Side-chain swaps in a minibinder against the BON domain of DR_0888

The target was the BON domain of DR_0888, an uncharacterized protein from Deinococcus radiodurans. Its binding site consisted mainly of one face of a helix, together with a neighboring loop.

Target sequence: FGKSTADRVKDAFKANPVLAPLGLEVQESRGTVKVTGEVARQSQIGLINAVAGGINGVKNIDVSGVTVLQ

Starting binder, a helical miniprotein of 76 residues: MTEENKKIFEKVYEDVKKENKKLGLDVKKMLEAVMGPGLDQQYDILLKVAAKHGVKDKDIMQFFTALVARIMKDAK

In silico complex, binder last:
Amino acid sequence: FGKSTADRVKDAFKANPVLAPLGLEVQESRGTVKVTGEVARQSQIGLINAVAGGINGVKNIDVSGVTVLQ
Amino acid sequence: MTEENKKIFEKVYEDVKKENKKLGLDVKKMLEAVMGPGLDQQYDILLKVAAKHGVKDKDIMQFFTALVARIMKDAK
């Protein structure tokens, strides 16, 4: 009820100063959160994983849709 | 994470904290770092410490994910 898991993850990204500017898209199905978009550096993938993984209802995180810009 | 890597991670985390202490950063400041412009510095510290503990390249992202999650937990 209230906010979906995807919305809570998206809100967590918006609250994070590193992730907020990236405009990452979030979808969730059956506990798997898929993130799509671009990051500037590899370290931001780890931040995405940690932030999304801390949200109740998230069982797995799929970052295969996130590319690291050169 | 395997049980072996969990044990290694505890040692890695203690050493990451020691490295940050040399920079004047406690766990709350480490949280500020990973949530801002210090993210890459924390990543570089992890790479150095993890290498000293024999962490393989394929496990680095799992260790960095665990580091950030642990900083978030401990900084509360």

All structures and outcomes here were computed, and none was confirmed by experiment.

In the starting complex, helix 3 of the binder covered the beginning of the target helix. Its Leu39 lay against target Ser43, Gln44 and Leu47, Tyr43 touched target Ser43, and Asp40 formed a salt bridge with target Arg41 and a hydrogen bond to Ser43. Along binder helix 4, Met61 met target Gln42 and Ile45, Phe64 covered Ser43 and Gly46, Thr65 hydrogen-bonded to Asn49, and Val68 and Met72 rested on Ala50.

The first candidate, V34I in binder helix 2, came out level with the starting design in the prediction. Valine only grazed target Val18 and Leu47, and isoleucine did no more despite its extra carbon. Elsewhere, binder Leu39 lost contact with target Leu47, and Met72 with Ala50, at no evident cost. The starting design was retained.

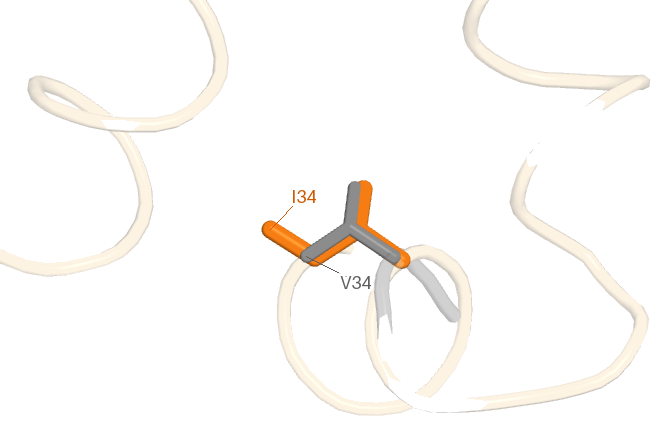
The V34I swap, with the old side chain in gray and the new in orange; target residues, blue in close-ups, are too distant to appear here. The close-ups each come from a single predicted structure, whose polar contacts are dashed; the description keeps to bonds found in a majority of the models.

T65S, in helix 4, was disfavored by the calculation and was dropped. Serine preserved the hydrogen bond to target Asn49 but, lacking threonine's methyl group, no longer packed against that residue. Binder Tyr43 gained a hydrogen bond to target Gln42, while Asp40 lost its packing on target Arg41 and Met72 left Ala50. The thinner packing may explain the setback in this background.

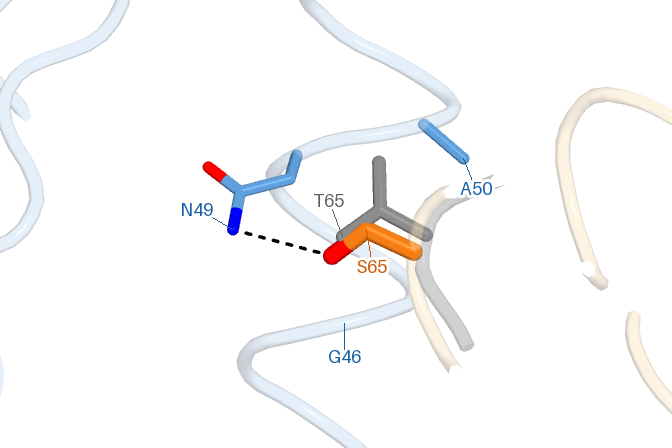
T65S with target Gly46, Asn49 and Ala50.

With M72I, farther along helix 4, the binder was about as likely to bind as before, by the model. Methionine had reached target Ala50, whereas the shorter, branched isoleucine made no lasting contact. That contact therefore seemed dispensable in the starting design, which remained the best design so far.

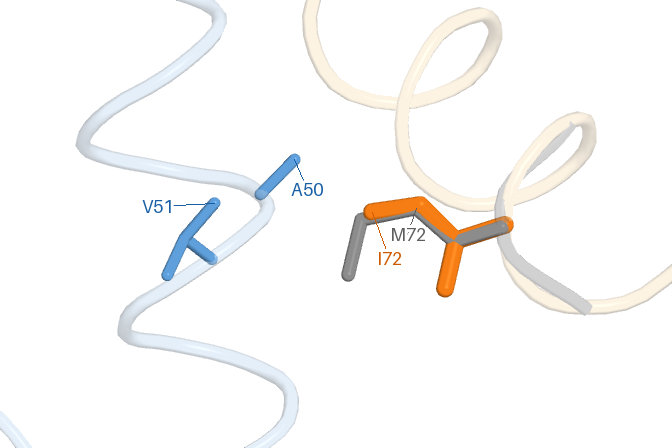
M72I with target Ala50 and Val51.

The calculation was indifferent to M30I in helix 2, and the swap was not kept. Neither methionine nor isoleucine engaged the target from this position. Binder Leu39 again slipped off target Leu47 without a noticeable penalty.

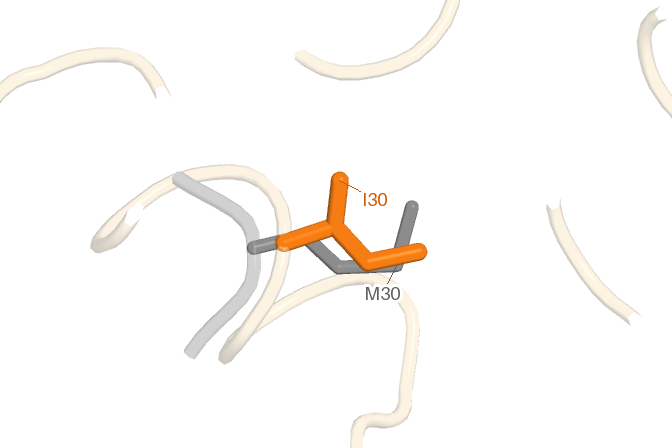
M30I, with no target residue near enough to show.

V68L, in helix 4, came out ahead in the prediction. Valine had touched only target Ala50, while leucine extended to Gly46 and Leu47 as well. Because glycine has no side chain, it leaves a shallow hollow on a helix surface, and the longer leucine probably filled that space while meeting the nonpolar side chains around it. This candidate became the best design so far.

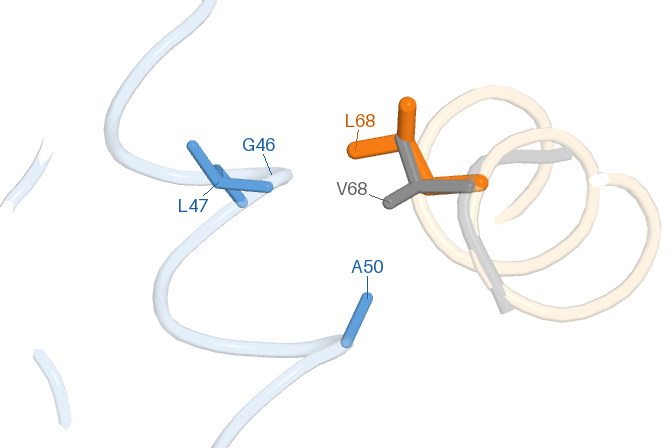
V68L with target Gly46, Leu47 and Ala50.

Built on the Leu68 design, M72V was far less likely to bind, by the model, and was discarded. Methionine had rested on target Ala50, but with valine the binder could not be placed reliably at all. Valine is short and a poor helix former, yet the similar isoleucine had been tolerated in the starting design. The contacts did not explain the difference, and the side chain and the background had both changed.

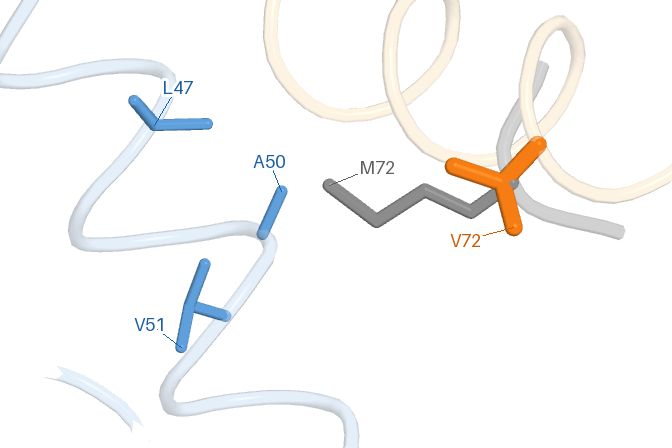
M72V with target Leu47, Ala50 and Val51.

The calculation strongly disfavored F64N, in the middle of the binding face of helix 4. The phenylalanine ring had lain across target Ser43 and Gly46, and its replacement left no dependable binding arrangement. Such small residues let a broad ring approach the helix backbone, and a short, polar asparagine probably could not cover the same surface. Phe64 stayed.

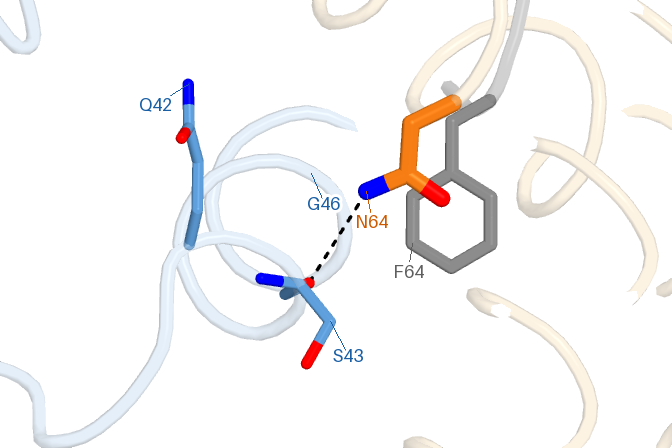
F64N with target Gln42, Ser43 and Gly46.

The candidate D40Q/A69D/M72F fell far behind in the prediction and was set aside. Beforehand, binder Asp40 had paired with target Arg41 and Ser43, Ala69 had just brushed target Ala50, and Met72 had packed against it. Afterward the binder's position was uncertain. Removing the charge opposite the arginine, adding a charge beside a nonpolar patch, or introducing a rigid ring could each have done harm, but their effects could not be separated.

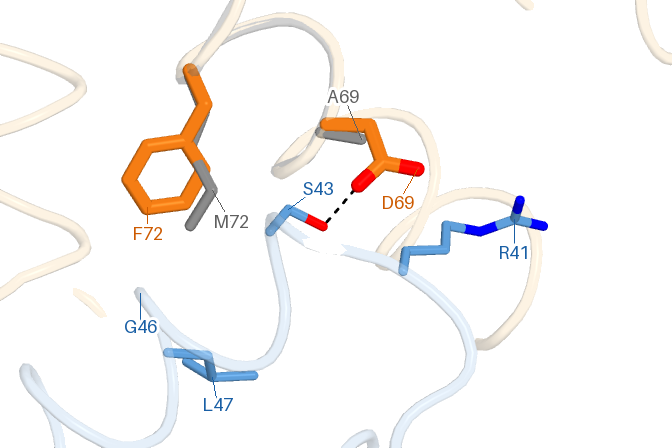
M72F and A69D, with the old binder laid onto the new pose, and target Arg41, Ser43, Gly46 and Leu47.

T65S was tried again, now alongside Leu68, and made the binder less likely to bind, by the model. In this background threonine packed against target Asn49 without a hydrogen bond. Serine formed hydrogen bonds to both Asn49 and the backbone of target Gly46, while binder Tyr43 lost its contact with target Gln42. Polar groups must give up water to bond with each other, so the new bonds may not have repaid the lost packing. The swap was not adopted.

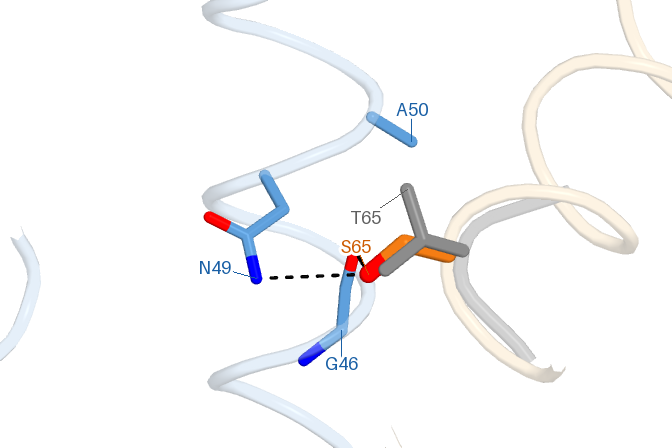
T65S in the Leu68 design, with target Gly46, Asn49 and Ala50.

D57K, a charge reversal near the start of helix 4, was slightly favored by the calculation. Neither aspartate nor lysine held a steady contact with the target, so the small gain had no direct explanation at the interface. A shift in the binder's surface charge was one possibility. Lys57 joined Leu68 in the best design so far.

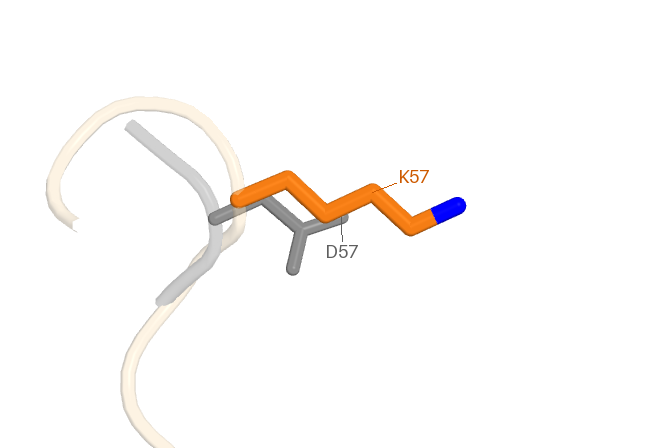
D57K, with no target residue within drawing distance.

K18Q/V34I/T65S came out ahead in the prediction, and all three swaps were carried forward. Binder position 18, in helix 1, stayed clear of the target, and Ile34 skimmed target Val18 and Leu47 as valine had. Ser65 kept the hydrogen bond that threonine made to target Asn49 in this design but lost the packing, and binder Leu68 drew away from target Ala50. These contacts did not account for the gain. V34I alone had been neutral and T65S alone unfavorable, but those results came from earlier backgrounds and K18Q was never isolated, so the credit belonged to the combination.

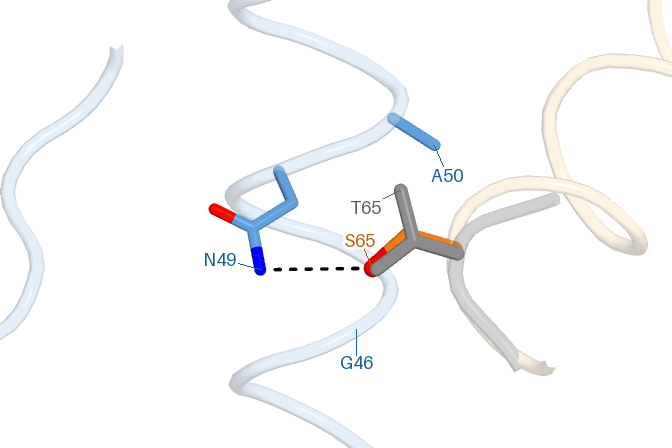
T65S from the combined candidate, with target Gly46, Asn49 and Ala50.

By the model, V12I in helix 1 made the binder more likely to bind, and this candidate became the best design so far. Neither side chain had a sustained contact with the target. The extra carbon may have improved packing within the binder and steadied its binding helices, although the interface offered no evidence for that.

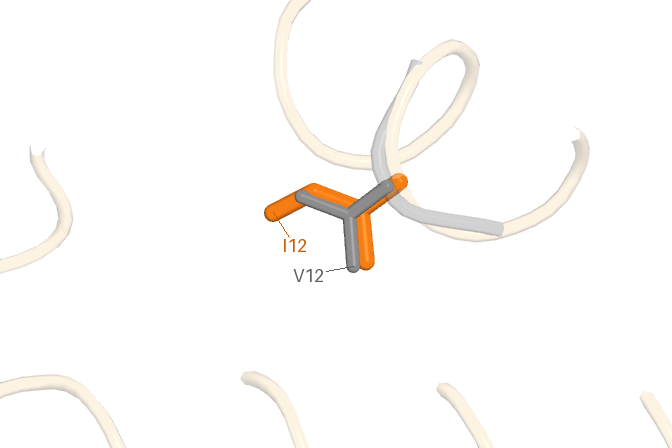
V12I, with no target residue close enough to appear.

M61Q, in helix 4, was heavily disfavored by the calculation and was rejected. Like methionine, glutamine lay against target Gln42 and Ile45, and it added a hydrogen bond to the Gln42 backbone. Meanwhile binder Ser65 lost its bond to target Asn49. The side chains are similar in length, which suggested that a polar amide was a poor substitute for methionine beside the hydrophobic Ile45, even with a bonding partner available.

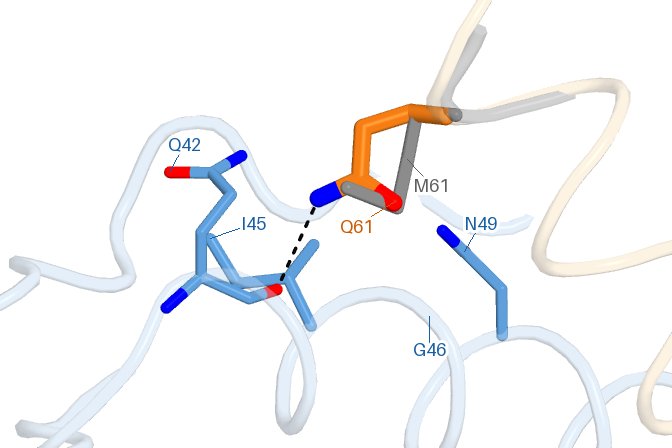
M61Q with target Gln42, Ile45, Gly46 and Asn49.

The prediction put G36L/M61Y/S65Y far behind, and none of these swaps was kept. Binder Gly36, in a loop, had lightly touched target Val18, Met61 had covered Gln42 and Ile45, and Ser65 had bonded to Asn49. No trustworthy complex emerged after the change. The tyrosines may have crowded the target helix, or leucine may have strained a turn that relied on glycine's flexibility, but no single swap could be blamed.

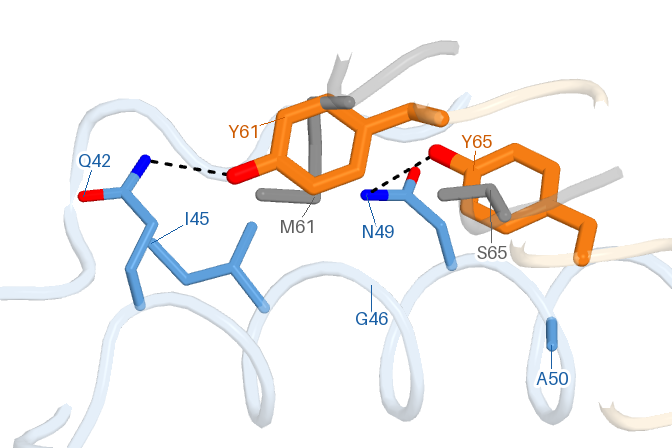
S65Y and M61Y with target Gln42, Ile45, Gly46, Asn49 and Ala50.

D40W, in helix 3, left the binder much less likely to bind, by the model. Aspartate had supplied the salt bridge to target Arg41 and the hydrogen bond to Ser43, and with tryptophan the binder found no convincing position. A small carboxylate suits an arginine and a serine at the start of a helix, whereas a bulky, uncharged ring probably neither fitted there nor replaced those bonds. Asp40 was retained.

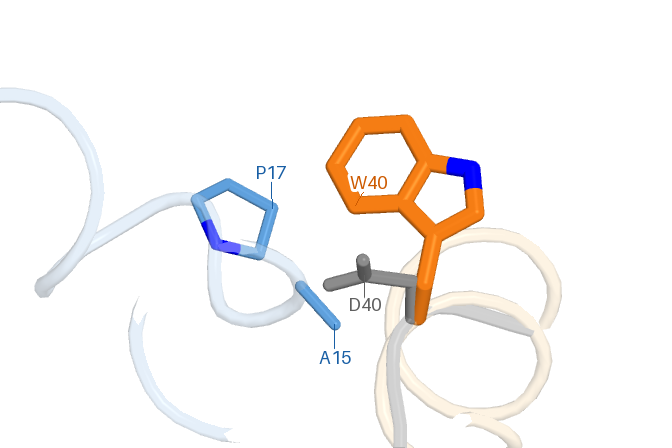
D40W, with the old binder laid onto the new pose, and target Ala15 and Pro17.

The helix 4 swap L68H came out far behind in the prediction. Leucine had covered target Gly46 and Leu47, while histidine touched only Ala50. Binder Met35 gained a backbone hydrogen bond to target Asn16 and contacts with Leu47 and Ala50, and Ser65 lost its bond to target Asn49. This pattern suggested that the binder had shifted because the polar ring sat poorly in the hollow by Gly46. Leu68 stayed in place.

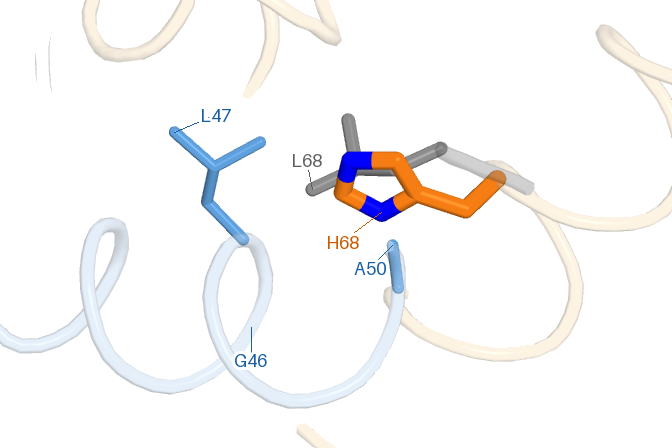
L68H with target Gly46, Leu47 and Ala50.

L39V, in helix 3, was strongly disfavored by the calculation and was not taken up. Leucine had spanned target Ser43, Gln44 and Leu47, and valine gave these up for Val18 in the target loop. New contacts from binder Met35 to target Asn16 and from Leu68 to Ala50 did not compensate. Both side chains are hydrophobic, so leucine's reach and shape appeared to be what mattered.

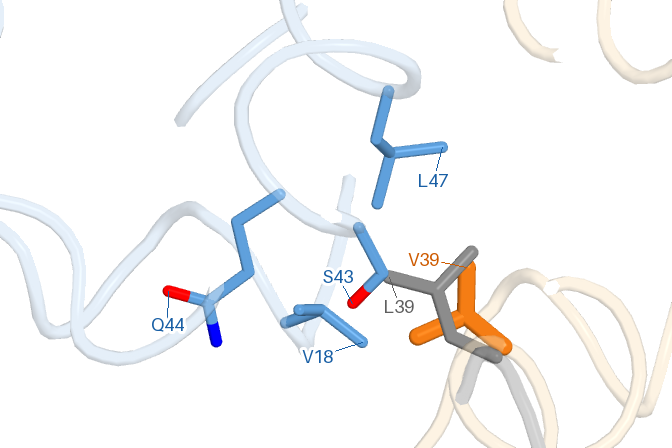
L39V with target Val18, Ser43, Gln44 and Leu47.

With L46F, also in helix 3, the prediction was essentially unchanged. Neither leucine nor phenylalanine at this binder position engaged the target, and a new contact between binder Met35 and target Asn16 brought no clear benefit. The swap was left out.

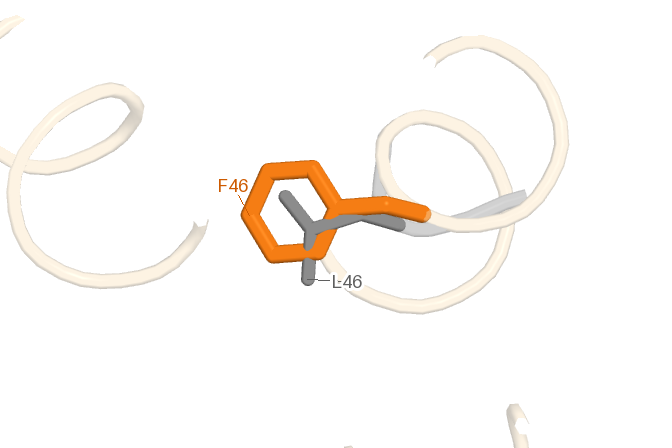
L46F, with no target residue near enough to draw.

The best design overall carried V12I/K18Q/V34I/D57K/T65S/V68L. By the model it was far more likely to bind than the starting design, and its interface was predicted with confidence.

Final sequence: MTEENKKIFEKIYEDVKQENKKLGLDVKKMLEAIMGPGLDQQYDILLKVAAKHGVKKKDIMQFFSALLARIMKDAK

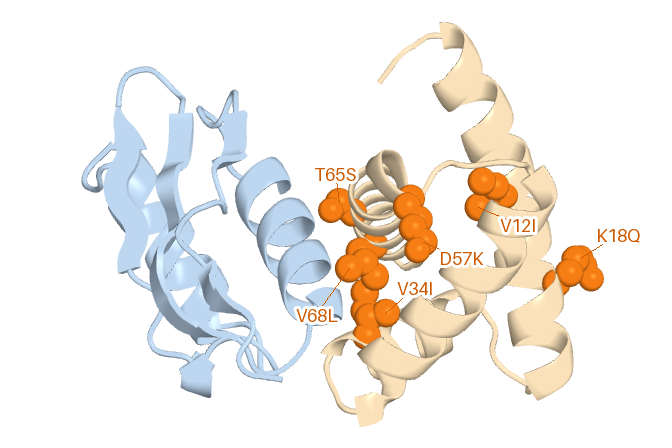
The whole final complex, with the target in pale blue, the binder in pale orange and the side chains changed from the start as orange spheres.

Against this target, the predictions favored a binder that covered the helix around target Ser43, Gly46 and Leu47 with nonpolar side chains of sufficient reach. That meant leucine at binder position 39 against Ser43, Gln44 and Leu47, methionine at 61 against Gln42 and Ile45, phenylalanine at 64 over Ser43 and Gly46, and leucine at 68 over Gly46 and Leu47. Binder Tyr43 on target Ser43 and Met35 on target Pro17 completed the surface, though neither was varied.

At the edges, the favored design had aspartate at binder position 40 for target Arg41 and Ser43, and a small hydroxyl side chain at 65 for target Asn49. Threonine did better there in single swaps, and serine advanced only in combination. Ile12 and, slightly, Lys57 helped without steady target contacts, so positions outside the interface also deserved attention.

The calculations argued against the shorter valine at binder positions 39 and 68, the polar replacements tried at 61, 64 and 68, tryptophan at 40, and valine at 72 in the Leu68 design. Added hydrogen bonds did not rescue candidates that had given up well-fitted nonpolar contact.